The starting design was a 63-residue minibinder against bacterial holo-[acyl-carrier-protein] synthase.

Target sequence: MSVIGTGVDLVECARIQRSIDRFGDHFLHRVFTDGEIEYSMSMKFPERHLAARFAGKEAVAKAFGTGIGKAMGWRNIDIRKKESGEPFLVFSGPAEAFAAKRGVTSALITLSHTEHHAMASVVLQGPQSETRISRTHTN

Starting design: NSQSFGFLAVLINLERDIILKEAKKNGKKLTKQEVRDKLKPIFDEWTAEYGQTDITFEELMAQ

Here is the predicted structure of the unmutated complex.
């Protein structure tokens, strides 16, 4: 396995809260999956969990070297939790196809937040496609 | 405090969707320029609230 890309993003929780205050459900459903909204709204401070997931989607796009767009759409990047509480990524639709095309077989994510900021870190991995050039020339 | 293109793109597209849906609901068909005229002051408000950004209205609308 080798690293294909990494990404990190830091988001102010207040910016997410202000977007919710102004746009309500329109903002929520434009950016987040139904599962992400349901989970975050069940928490005491929903804006912190939503900010973390927003940062997660931005970090994914950075790790692929793209922006959020047709291939890496906001709702095509789904951040879920295992029973352990560990977050994990699920790609759907165009994002799933794009990840496969890039050779991504593992996408790791971690989330953290405080009252004021949320952040996410993403590592994309795939099969080793190259060896050291000085010893082997695989291309 | 910099603004990501991705975040501003979400916000401006939400405003555009609201403008277009309201126009359609009222039986109106807006031109591209009419939509831009409604969005520009909103963009100016966002950039003032969030501080200076390197992203121009023209760059954002070109997406």
């Amino acid at each position: 396995m080798s690293v294909i890309g990494t990404g990190v993003d830091l988001v102010e929780c207040a910016r997410i809260q202000r977007s919710i205050d102004r746009f309500g459900d329109h903002f929520l459903h434009r950016v987040f999956t139904d599962g992400e909204i349901e989970y975050s709204m069940s928490m005491k401070f929903p804006e912190r969990h939503l900010a973390a997931r927003f940062a997660g989607k931005e970090a994914v796009a950075k790790a692929f070297g793209t922006g959020i767009g047709k291939a890496m759409g906001w709702r095509n990047i789904d951040i879920r939790k295992k029973e352990s509480g560990e977050p994990f990524l699920v790609f759907s639709g165009p994002a799933e196809a794009f990840a496969a095309k890039r050779g991504v077989t593992s996408a790791l994510i971690t989330l953290s937040h405080t009252e004021h900021h949320a952040m996410a870190s993403v590592v994309l991995q795939g099969p080793q496609s190259e060896t050291r050039i000085s010893r082997t020339h695989t291309n | 405090n910099s603004q990501s293109f991705g975040f501003l793109a979400v916000l401006i597209n939400l405003e555009r969707d609201i403008i277009l849906k309201e126009a359609k609901k009222n039986g109106k068909k807006l031109t591209k320029q009419e939509v831009r005229d409604k969005l520009k002051p909103i963009f100016d408000e966002w950039t003032a609230e969030y501080g200076q950004t390197d992203i121009t209205f023209e760059e954002l609308m070109a997406q």

All structures and outcomes here reflect how a prediction model saw the interface, and none was measured in a laboratory.

The binder's first helix laid F7, V10, L11 and L14 across a largely hydrophobic patch formed by target F23, F27, V31, F54 and W74. Around it, binder Q3 and S4 hydrogen-bonded to target R15 and E58 respectively, and binder E15 formed a salt bridge with target R22. From the binder's second helix, E49 paired with target R18 and Y50 rested against target R15.

## Step 1: F7N+L11D

The F7N+L11D variant looked like neither a better nor a worse binder than the start in the prediction. Both new side chains hydrogen-bonded to target S19, N7 also bonded to the backbone of target R15, and D11 paired with target R22. Binder Y50 lost its packing against target R15. The added polar bonds may have offset the loss of hydrophobic surface, and the start remained the running best.

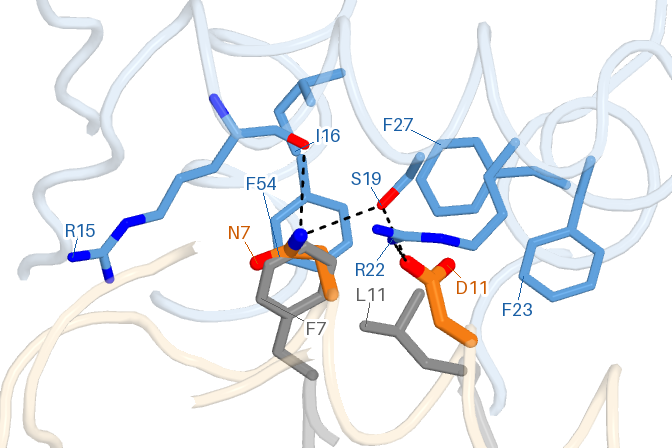
F7N+L11D near target R15, S19, R22, F23 and F54, with old side chains gray, new ones orange and target residues blue. The close-ups each come from a single predicted structure, whose polar contacts are dashed; a bond that most other predictions lack is treated as absent in the text.

## Step 2: Q3S+F7L

According to the model, Q3S+F7L likely enhanced binding, and it became the running best. Binder Q3 had hydrogen-bonded to target R15, whereas S3 bonded to the backbone of target L10, and binder S4 took up R15. L7 kept the phenylalanine's contacts with target R15 and F54 and added F27, which binder L11 now reached too. Leucine may fit this patch better than a rigid ring, though neither mutation was tested alone.

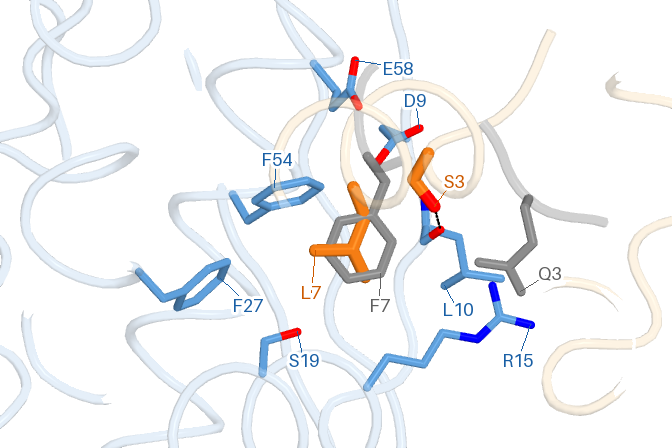
Q3S+F7L among target L10, R15, F27 and F54.

## Step 3: S3F

S3F was predicted to be detrimental to binding and was dropped. The serine's hydrogen bond to the backbone of target L10 disappeared, while the phenylalanine only grazed target R15. A small polar side chain seemed better suited here than a ring with little to rest on.

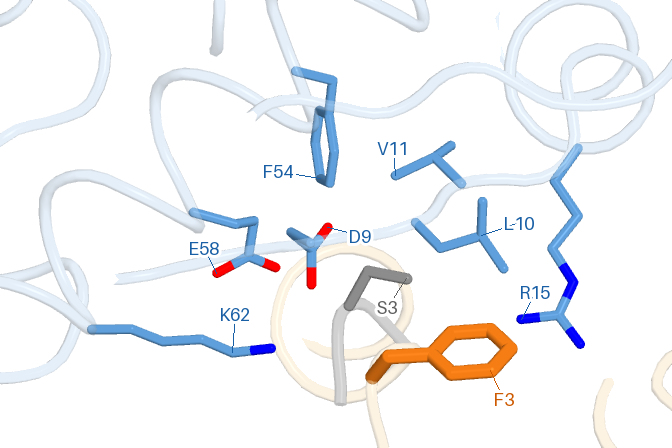
S3F beside target D9, L10, R15 and E58.

## Step 4: N1F+L14R

N1F+L14R sharply weakened predicted affinity and was discarded. Binder N1 had only brushed target K62, but L14 had nestled among target F23, H26, F27 and R30. The model could not place the variant reliably, so its contacts are unknown. A positive charge among aromatic rings and beside an arginine is a plausible cause, although N1F may have contributed.

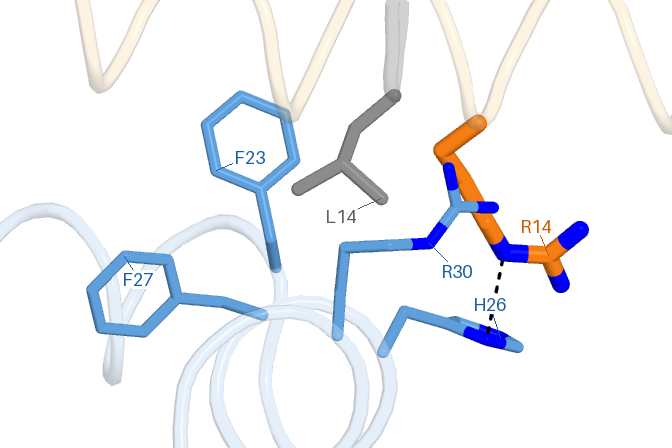
L14R with target F23, H26, F27 and R30.

## Step 5: E49S

As modelled, E49S looked about as good a binder as the running best, which stayed unchanged. The salt bridge to target R18 became a hydrogen bond to the same residue, suggesting that either kind of polar partner would serve.

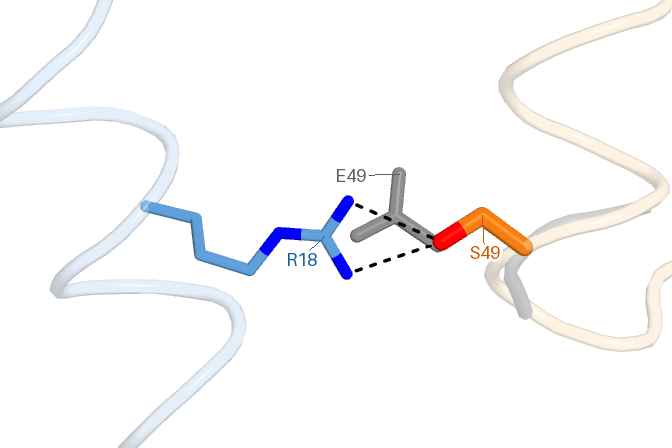
E49S next to target R18.

## Step 6: E15I+W46I

By the model's account, E15I+W46I likely had no effect on binding, and the pair was not kept. I15 still touched target F23 but could not form the salt bridge to R22. I46 lay against both, where the tryptophan had packed against F23. Binder E45 and E49 gained salt bridges to target R22, perhaps compensating for the missing glutamate.

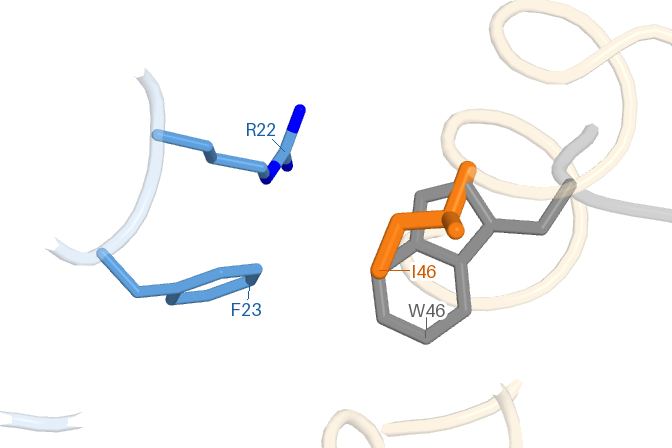
W46I beside target R22 and F23.

## Step 7: Q52I

Applied to this binder, Q52I was predicted to benefit binding, and it was carried forward. The glutamine, in a binder loop, had made no lasting contact, whereas isoleucine packed against target R15. Arginine offers a hydrocarbon stretch as well as a charge, and covering it probably helped. Elsewhere, binder S3 gained contact with target E58 and binder E15 lost contact with target F23.

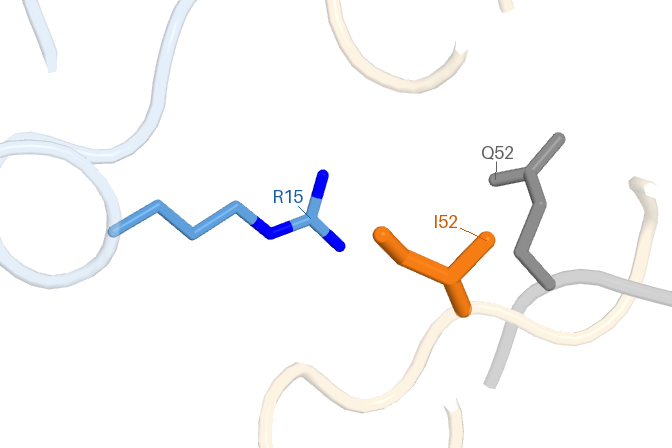
Q52I with target R15.

## Step 8: I18V+I52Q

I18V+I52Q lowered computed affinity, so both isoleucines stayed. In the first helix, the shorter V18 scarcely reached target F23, against which I18 had rested, while Q52 gave up the contact with target R15. Undoing the previous gain could explain the decline, leaving the cost of I18V uncertain.

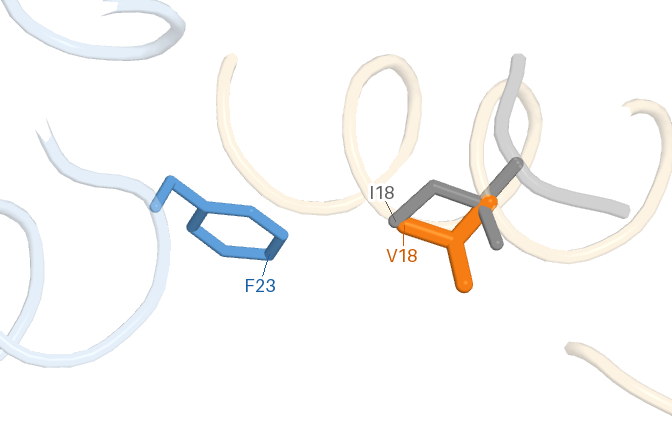
I18V beside target F23.

## Step 9: V10E+L11Y

V10E+L11Y looked like a far worse binder than the running best in the model and was rejected. Binder V10 had contacted target F27, R30, V31 and W74, and binder L11 had contacted target S19, F23 and F27. No dependable arrangement emerged for the variant. Burying a charge, crowding the patch with tyrosine, or both could have been responsible.

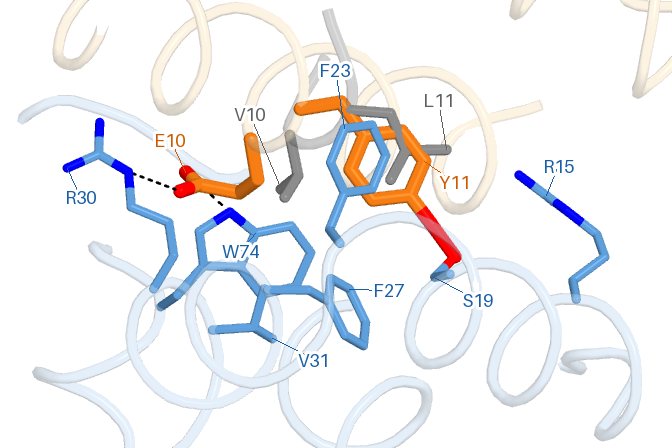
V10E+L11Y among target S19, F23, F27, V31 and W74.

## Step 10: G6S

The prediction suggested that G6S made no difference to binding, and glycine stayed. In the first helix, G6 had lain just within reach of target F54, E58 and W74. Serine hydrogen-bonded to E58 and leaned on W74, so there was room for a side chain, but the extra contacts brought no evident gain.

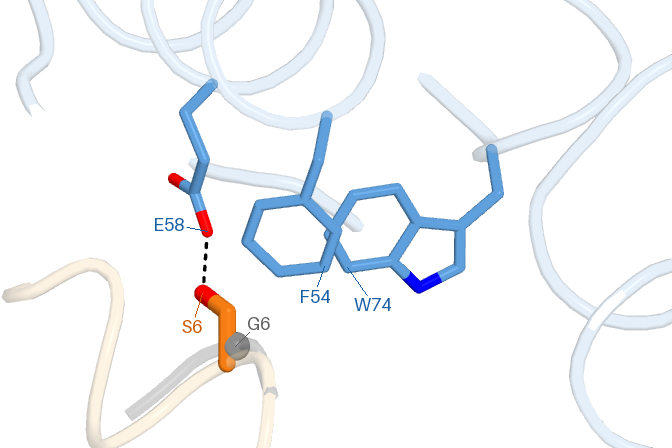
G6S near target F54, E58 and W74.

## Step 11: L7D

L7D was predicted to be severely detrimental to binding and was discarded. Leucine had sat against target R15, F27 and F54, and with aspartate the binder's placement became uncertain. Since neutral asparagine had been tolerated here alongside L11D, the likelier problem was burying a charge beside aromatic rings, more than polarity itself.

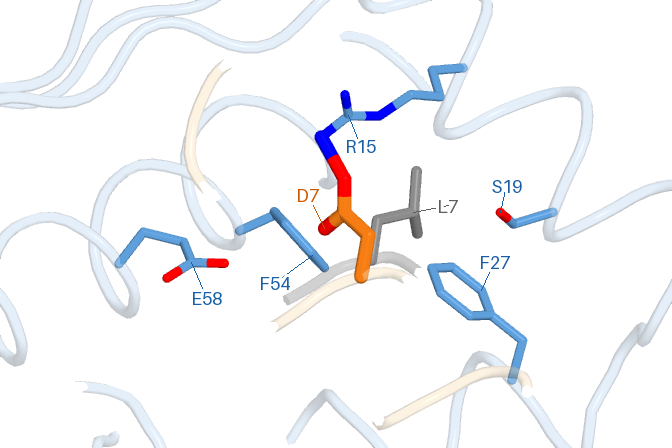
L7D among target R15, F27, F54 and E58.

## Step 12: S4W+N13Q

S4W+N13Q greatly reduced expected affinity and was dropped. W4 replaced the serine's hydrogen bond to target R15 with packing, and Q13 settled against target R30, which N13 had only skimmed. Binder Y50 lost both its packing and its backbone hydrogen bond to target R15. The bulky tryptophan may have disrupted the arrangement around that arginine, though its effect was not isolated.

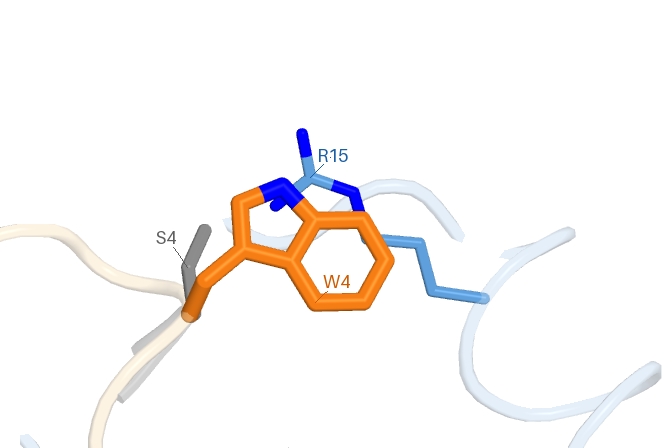
S4W next to target R15.

## Step 13: E15L

The modelled E15L variant looked like a much poorer binder than the running best, so glutamate stayed. Leucine lost the salt bridge to target R22 and hardly met target F23. E15I had lost that bridge without penalty in step 6, but there it came with W46I, and other binder glutamates gained bridges to R22. The lack of such compensation here may explain the difference.

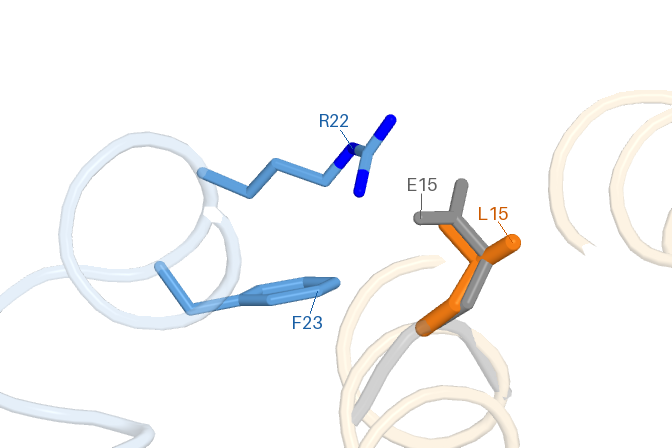
E15L with target R22 and F23.

## Step 14: I52W

From the model's view, I52W likely diminished binding, and it was not kept. Tryptophan lay against target R15 as isoleucine had, but binder Y50 lost its packing there and binder S3 lost contact with target E58. Although binder L7 gained target I16, the large ring may have competed with its neighbor for the arginine.

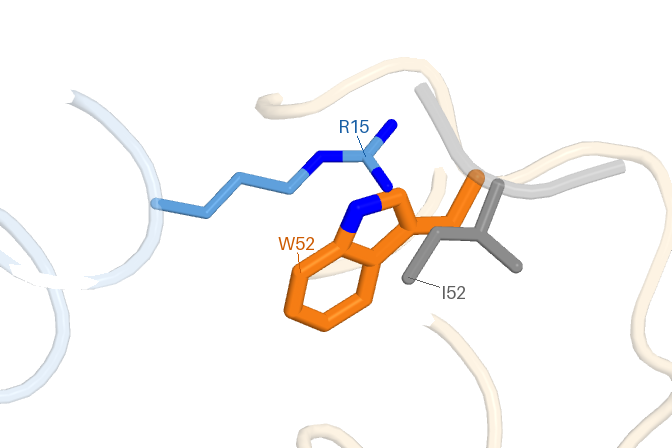
I52W beside target R15.

## Step 15: W46I

On its own, W46I was predicted to favor binding, and it joined the running best. In the second helix, tryptophan had touched target R22 and F23, while isoleucine touched only R22. Binder E15 regained contact with target F23 as binder I18 lost it. These contacts do not readily explain the gain. E15I may have masked a benefit in step 6, although that design also lacked I52.

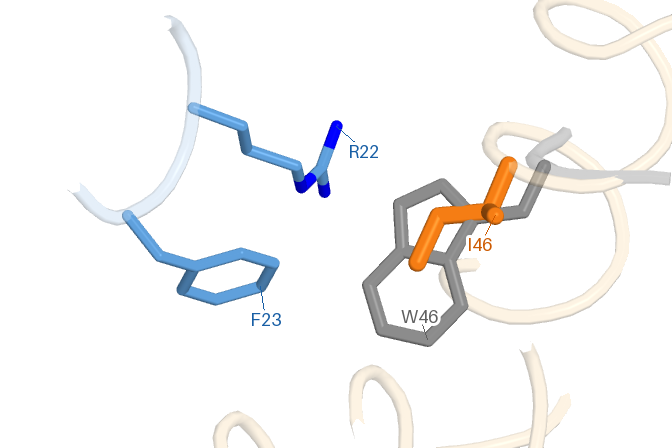
W46I near target R22 and F23.

## Step 16: G6H

G6H left predicted affinity about where it was and was not adopted. Where glycine had made little contact, histidine hydrogen-bonded to target E58 and reached target I68 and W74. Binder S3 moved its hydrogen bond from the backbone of target L10 to target D9. As with serine, filling this space did not seem sufficient.

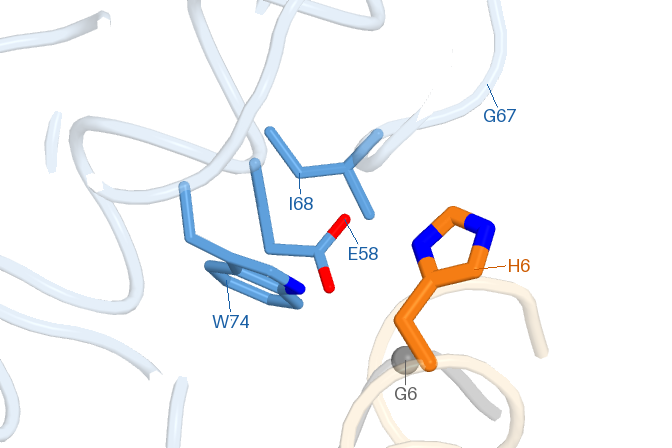
G6H among target E58, G67, I68 and W74.

## Step 17: Y50N

Y50N looked neither stronger nor weaker than the running best in predicted binding, and tyrosine stayed. Asparagine preserved the backbone hydrogen bond and packing with target R15, lost the bonds to target S19 and formed one to target R18. The salt bridge from binder E15 to target R22 also disappeared. Holding R15 may therefore matter more than having a ring here.

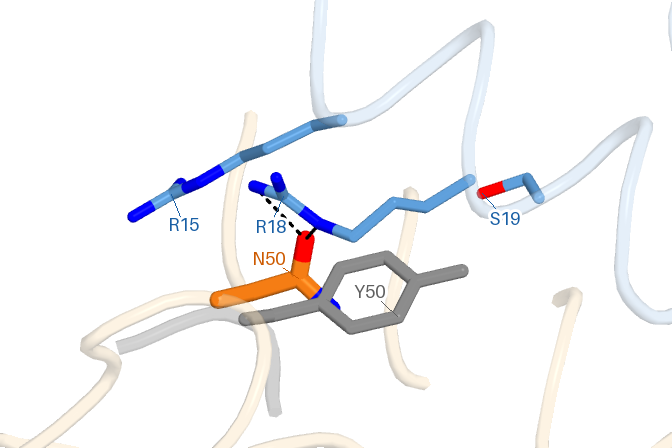
Y50N with target R15, R18 and S19.

## Step 18: G6D+I42K

According to the model, G6D+I42K likely enhanced binding, and both mutations were kept. D6 packed against target E58 and W74, which glycine had only brushed. K42, in the second helix, sat near target R22, which isoleucine had scarcely reached. Both mutations put like charges together, so simple electrostatics does not explain the result. Binder S3 switched from target L10 to D9 and E58, and binder I18 regained target F23. These shifts may have helped, but neither mutation can be credited alone.

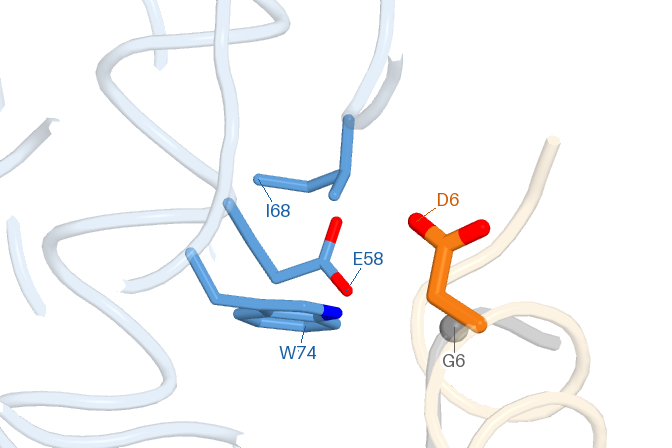
G6D beside target E58, I68 and W74.

## What this target wants from a binder

The best design overall carried Q3S+G6D+F7L+I42K+W46I+Q52I. It was predicted to bind far better than the start, with a confidently modelled interface.

Final design: NSSSFDLLAVLINLERDIILKEAKKNGKKLTKQEVRDKLKPKFDEITAEYGITDITFEELMAQ

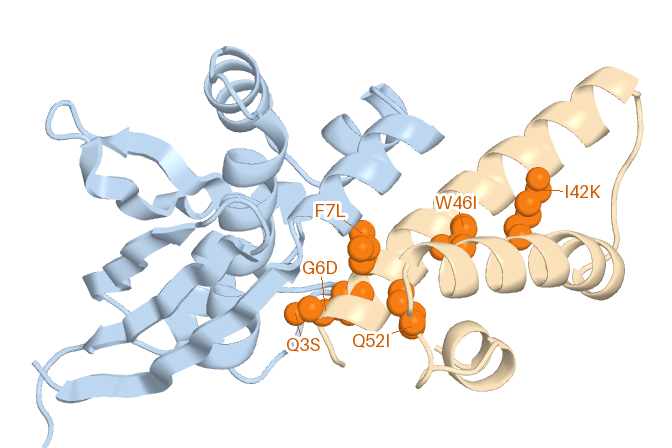
The whole final complex, with the target pale blue, the binder pale orange and side chains that differ from the start as orange spheres.

The predictions favor a stripe of aliphatic side chains, binder L7, V10, L11 and L14 with I18 at its end, over target F23, F27, V31, F54 and W74. Variants with a charge at binder position 7, 10 or 14 fared far worse, though only L7D was tested alone.

Around target R15, they favor small polar residues at binder positions 3 and 4, isoleucine at 52, and either tyrosine or asparagine at 50. Variants with bulky aromatics at 3, 4 or 52 all lost ground.

Target R22 appears best served by acidic partners, binder E15, E45 and E49, with isoleucine at 46 alongside. Serine was tolerated at 49, but leucine at 15 is best avoided. Binder position 6 accepted several polar side chains, yet predicted binding improved there only when aspartate came together with K42.